The target is the nitrite reductase small subunit NirD from Shewanella.

Target sequence: MSWINICDEKALPSFGGIAAWIENRAIAIFNLKEQGLFAICNTDPATGVSLLSRGLICELEGDIFVASPLHKQHYSLTNGQCIEDANLSVLLYRVRCENGRVWVQPTSEAIDSLSSGS

Starting binder sequence: SRRERRIRFLKQMLDNLAELIEEAQEAEARGEPLEPDIRMDPGIPPPLAYTPEKTEKEYRETLEELEALQ

A model of the two together, with the target as the first chain:
């Protein structure tokens, strides 16, 4: 699994996200400061629209979510599951900061097969 | 309370949607699709696909819900 150096850490808005096009994938990357960096598929599966990087960061019941701008679905940044619809989820990607640079592994860690259990 | 948490969430959504409306309006004025913030590969990435019409509609609906709770 290769890591790709995508940007300076300062390019990430605090408690906000950016959209990156990497290896034919739209990936949303979020900077939650002390809670770390998170990366998910940028496409909202409820609508098919690529906009999750522009969503609102919310903390609910001990987990952290992004709320989609168009229909307010909440997707967990830690497991990709949608609160409003158990059949919806987003893929997660590994992301890290090293020496002030942001690195992403564009090979997704699928949560759907293990999380759904079906 | 749930009501107070919902009101706070809706107010934050309105601020967020106001920014998205501006971004979508600027892209439409340029006649160009919205682009990702970072592009690592050649070729044409899929655009960020929100429009002034969609974001303005969501803004109005969010405002209506907020006003109903206050």

All structures and changes in binding described here are predictions, not measurements.

Q: In the binder's first helix, F9 rests against target L56, C58, A67, K72 and H74. What does F to L at position 9 do?

A: Predicted affinity is lower, so the starting binder remains the working design. Leucine only grazes target L56, C58 and H74, and is probably too small to cover the patch as the ring does.

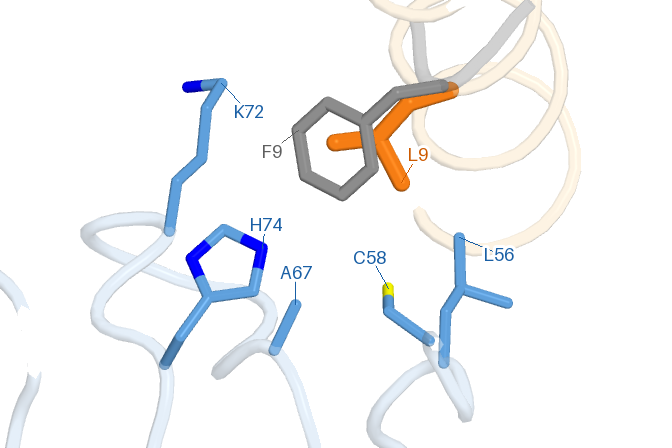
F to L at position 9, with the old side chain gray, the new one orange, and target L56, C58, A67, K72 and H74 blue. In every panel, a dashed line is a polar contact in that particular model; some don't hold up in repeat predictions, and the text doesn't count them.

Q: Binder Q12 touches target L56, binder P46 touches target W21, and binder E58 meets target L70 and forms a salt bridge with target K72. What follows from Q to R at position 12, P to A at position 46 and E to K at position 58?

A: The variant ranks far worse and has no reliable bound model. Lysine may repel target K72, though the edits cannot be judged separately.

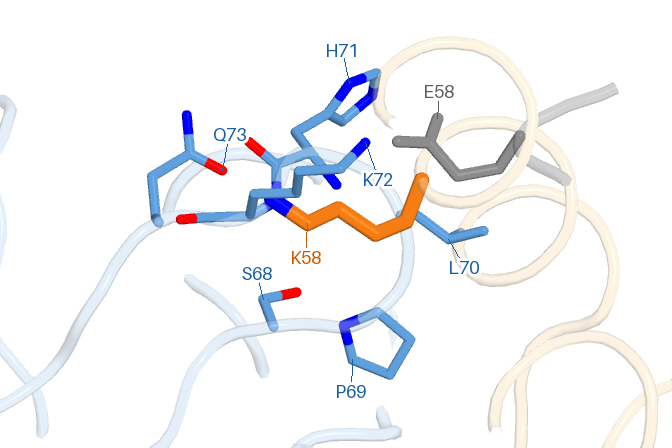
E to K at position 58, overlaid on the earlier pose near target L70, H71 and K72.

Q: What if the binder's contact with target L70 and K72 is edited alone, by E to L at position 58?

A: The variant is predicted to bind far more weakly. It cannot be placed with confidence, which suggests that a hydrophobic side chain cannot replace this salt bridge from the second helix.

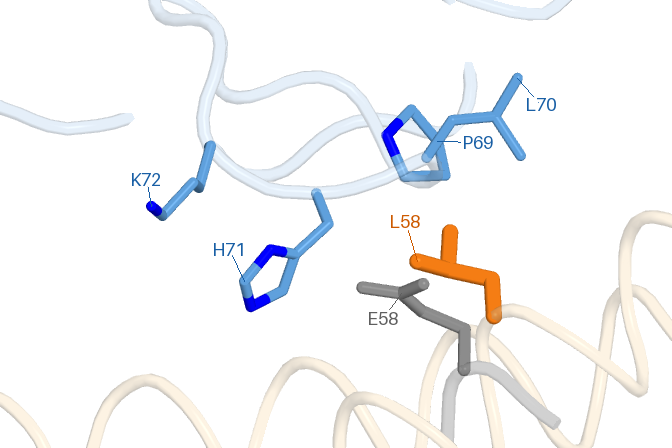
E to L at position 58, with target L70, H71 and K72.

Q: In the binder's loop, L48 lies against target A19. How does L to K at position 48 fare?

A: It ranks higher and becomes the working design. The lysine makes a backbone-to-backbone hydrogen bond with target S50, and binder I44 takes over from P46 against target W21. The loop may simply sit better, since no new charge pair appears.

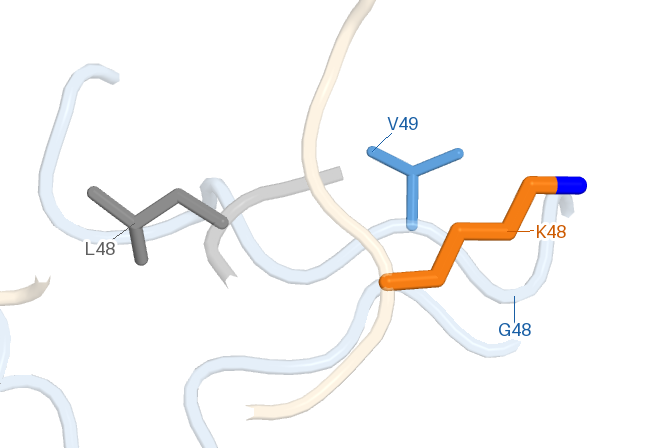
L to K at position 48 near target G48 and V49, with the old binder overlaid on the new pose.

Q: Binder N16 contacts target L56 and the R54 backbone, binder M40 contacts target W21 and I22, and binder E58 holds target L70, H71 and K72. What comes of N to E at position 16, M to K at position 40 and E to F at position 58?

A: Predicted affinity is much lower. The new glutamate pairs with target R54, but the lysine nears the like charge of target R101, and phenylalanine gives up the bridge to target K72. Either could contribute.

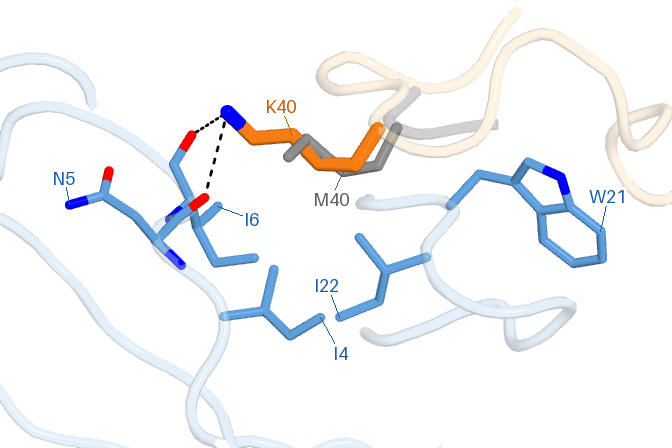
M to K at position 40, with target N5, I6, W21 and I22.

Q: Binder M13 touches target L56, P69 and K72, binder P36 touches target A19 and W21, and binder E58 pairs with target K72. What about M to N at position 13, P to W at position 36 and E to W at position 58?

A: This variant ranks far lower, with no dependable pose. Removing the acid is one plausible cause, but the other edits may matter too.

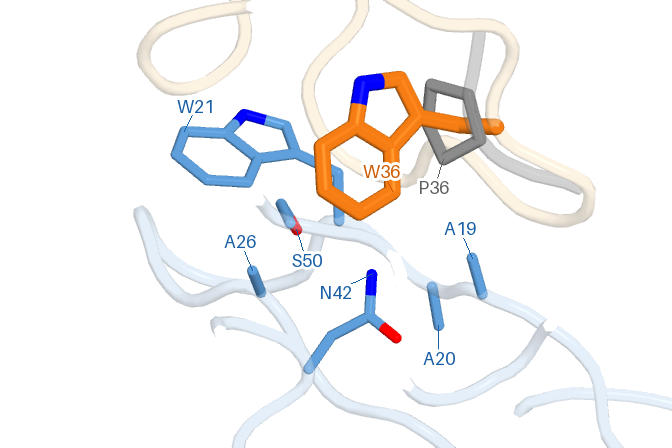
P to W at position 36, with target A19, A20 and W21.

Q: Binder F9 covers the patch around target L56, binder P45 brushes target W21, and binder P47 meets target W21, A26 and S50. What is the effect of F to Y at position 9, P to I at position 45 and P to V at position 47?

A: Together they are predicted to diminish binding greatly. Tyrosine hydrogen-bonds to target H74, but the pose shifts, and the new isoleucine takes over backbone pairing with target A19 from binder D37. Losing both prolines may let the loop slip out of register.

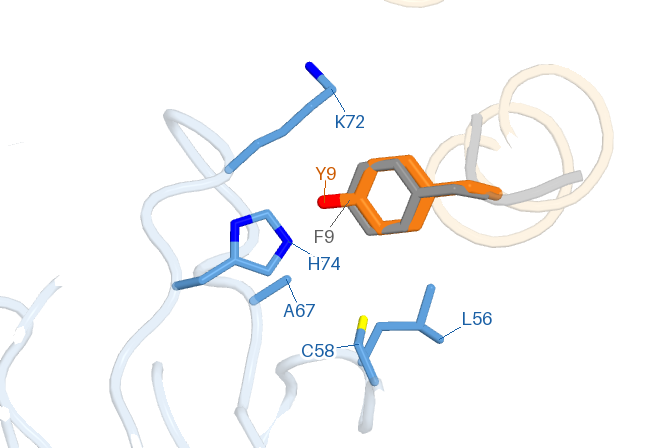
F to Y at position 9, with target L56, C58 and H74.

Q: Binder A49, in the loop, scarcely reaches target V49. What does A to S at position 49 do?

A: Predicted affinity is about the same, and the edit is not kept. Serine hydrogen-bonds to the backbone of target S50 while binder K48 loses its bond there, apparently an even trade.

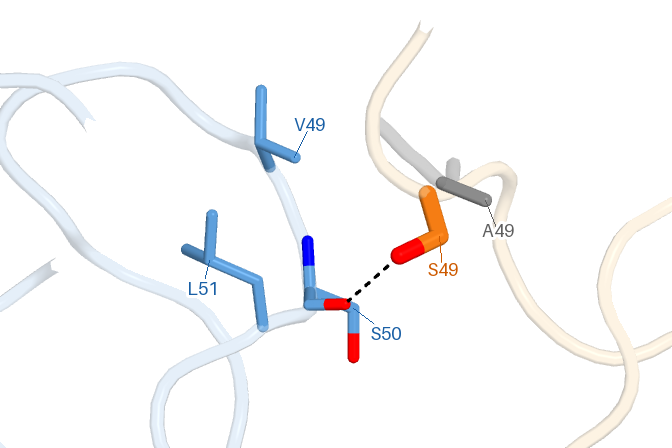
A to S at position 49, with target V49, S50 and L51.

Q: Binder M13 sits in the first helix against target L56, P69 and K72. How does M to W at position 13 fare?

A: It ranks far worse, and no convincing complex emerges. The rigid indole is probably too bulky for a space that suits flexible methionine.

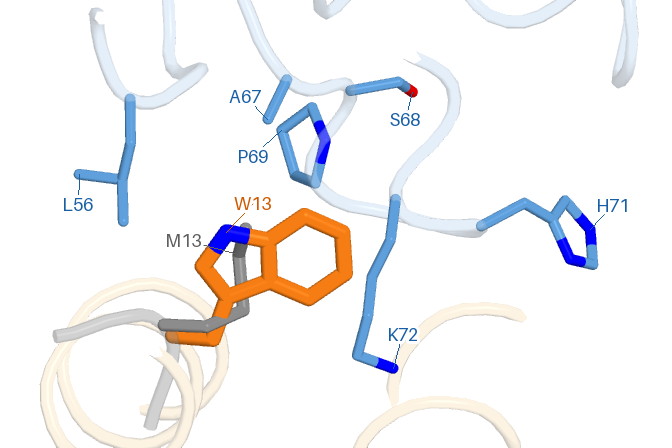
M to W at position 13, with target L56, P69 and K72.

Q: Binder R39 leans on target W21. What follows from R to K at position 39?

A: The ranking hardly moves, and arginine stays. Lysine, also long and positive, makes the same contact.

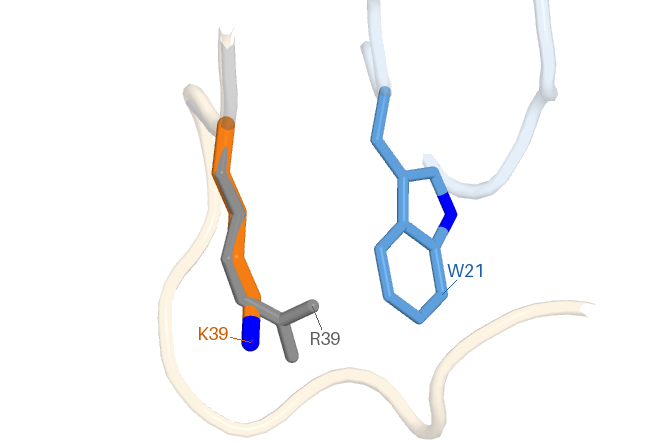
R to K at position 39, beside target W21.

Q: Binder L20 meets target R54 and P69. What about L to M at position 20?

A: Predicted binding is essentially unchanged, so leucine stays. Methionine keeps both contacts and reaches target L51, while gains and losses elsewhere seem to cancel.

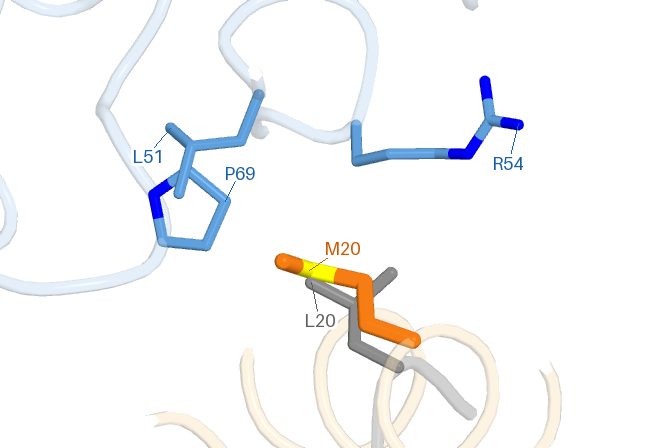
L to M at position 20, with target L51, R54 and P69.

Q: Binder I38 nestles among target I6, C7, I18 and A20, and its backbone pairs with target A19 and W21 along a strand. What does I to Y at position 38 do?

A: The variant is predicted to bind far more weakly. All those contacts persist, so they do not explain the drop. A large ring with a polar hydroxyl may fit this hydrophobic site poorly.

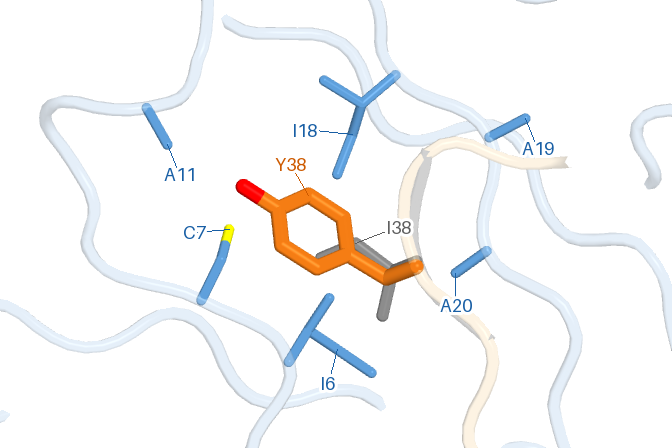
I to Y at position 38, with target I6, C7, I18 and A20.

Q: Binder P36 touches target A19 and W21, binder I44 touches target W21 and N24, and binder E58 bridges to target K72. What comes of P to L at position 36, I to E at position 44 and E to M at position 58?

A: Predicted affinity is far lower. Leucine keeps proline's contacts, but glutamate loses isoleucine's packing. Methionine lies along target L70, H71 and K72 without the former polar bonds, and a new bridge from binder E65 to target K72 seems insufficient to offset these losses.

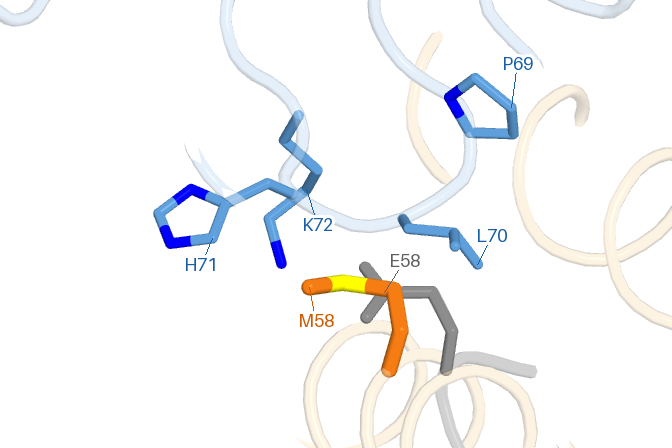
E to M at position 58, with target L70, H71 and K72.

Q: Binder F9 contacts target L56, C58, A67 and K72 in the working design. How does F to R at position 9 fare?

A: It ranks lower. Arginine only skims target L56, probably because a positive charge is ill suited to a largely nonpolar patch beside target K72.

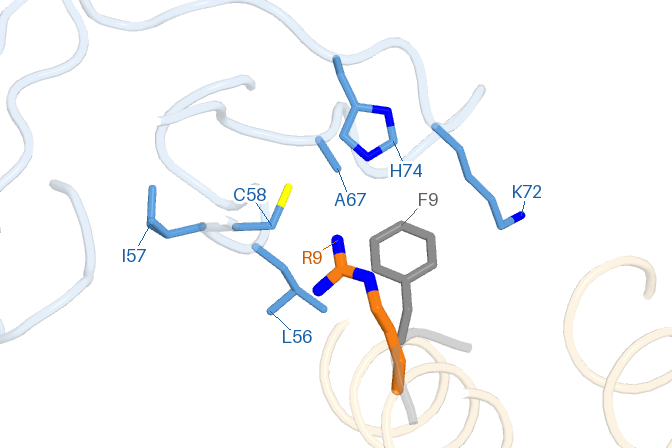
F to R at position 9, with target L56, C58, A67 and K72.

Q: Binder N16, in the first helix, hydrogen-bonds to the backbone of target R54 and touches target L56. What is the effect of N to I at position 16?

A: The edit is predicted to boost binding and joins the working design. Isoleucine settles against target L56 and P69, suggesting that hydrophobic packing is worth more here than the hydrogen bond.

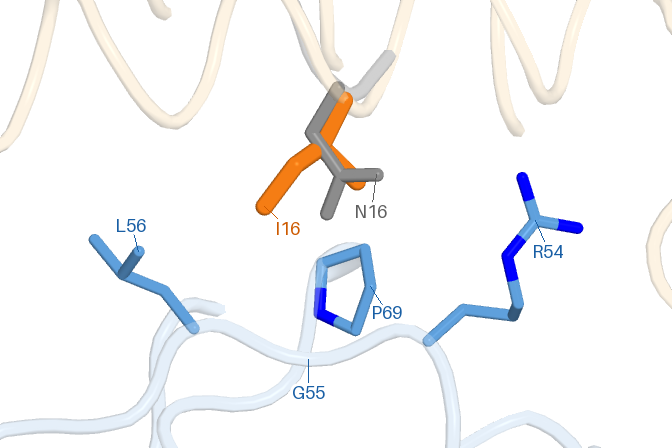
N to I at position 16, with target R54, L56 and P69.

Q: Binder K54, in the second helix, makes only slight contact with target V49 and L70. What does K to M at position 54 do?

A: The variant ranks about the same and is set aside. Methionine packs against both residues, but binder Y50 loses its hydrogen bond to target R54, perhaps cancelling the gain.

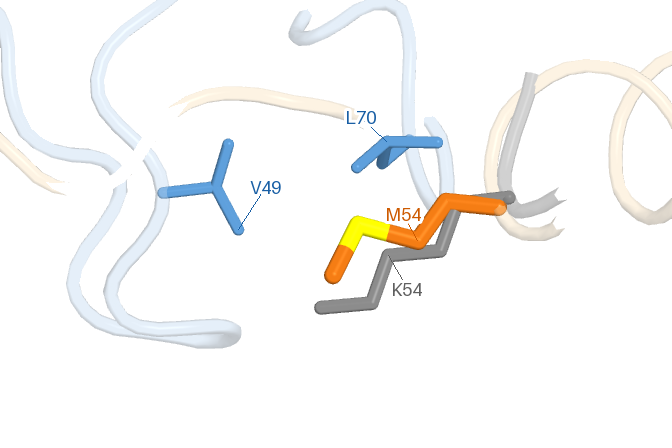
K to M at position 54, with target V49 and L70.

Q: Binder L17 rests on target P69. What follows from L to E at position 17?

A: The variant is predicted to bind more weakly. Glutamate forms a salt bridge with target K72, which apparently does not repay the lost nonpolar contact.

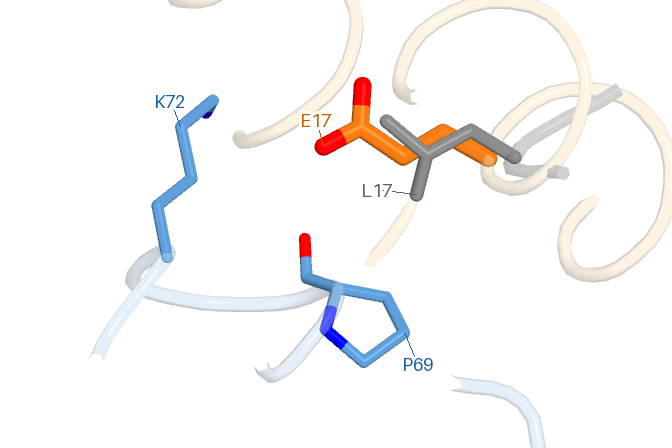
L to E at position 17, with target P69 and K72.

Q: Binder loop residues L34 and E35 make no lasting target contact, and binder K54 grazes target V49 and L70. What about L to V at position 34, E to L at position 35 and K to M at position 54?

A: Predicted affinity is higher, and all three edits enter the working design. Methionine again packs against target V49 and L70, while the new loop residues still lack steady contacts. Since methionine alone made little difference, the loop edits probably help indirectly or in combination with it, though the contacts do not show how.

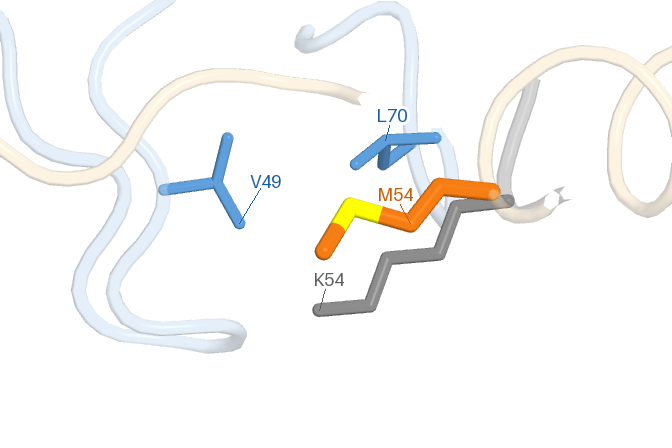
K to M at position 54 in the combined variant, with target V49 and L70.

This last variant is the best overall and ranks far higher than the start. It carries N to I at position 16, L to V at position 34, E to L at position 35, L to K at position 48 and K to M at position 54.

Final binder sequence: SRRERRIRFLKQMLDILAELIEEAQEAEARGEPVLPDIRMDPGIPPPKAYTPEMTEKEYRETLEELEALQ

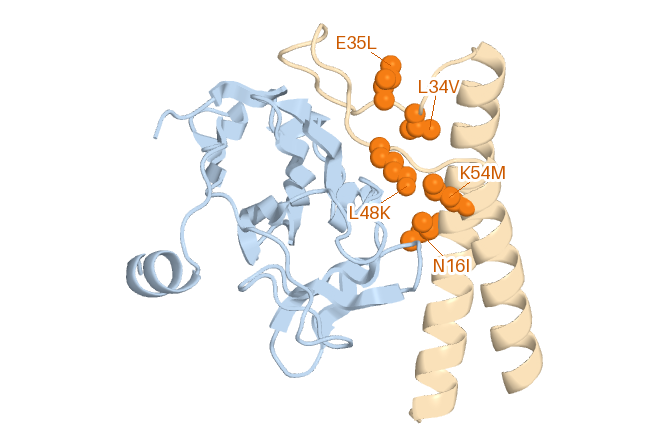
The final complex, with the target pale blue, the binder pale orange and side chains that differ from the start as orange spheres.

The predictions favor a first helix that turns a hydrophobic face toward target L56, A67 and P69. On the binder, that means phenylalanine at 9, methionine at 13, isoleucine at 16, leucine at 17, and leucine or methionine at 20. Beside them, binder E19 and E23 pair with target R54.

In the binder's loop, they favor backbone pairing from positions 37, 38 and 40 to target A19 and W21, with isoleucine at 38, and lysine at 48 with its backbone bonded to target S50. In the second helix they favor glutamate at 58 facing target K72, as every variant lacking it ranks far worse. Methionine at 54 is favored only alongside valine at 34 and leucine at 35.

They disfavor leucine or arginine at binder position 9, tryptophan at 13, glutamate at 17 and tyrosine at 38. Replacing the prolines at 45 and 47 also looks risky, although that evidence comes only from combined edits.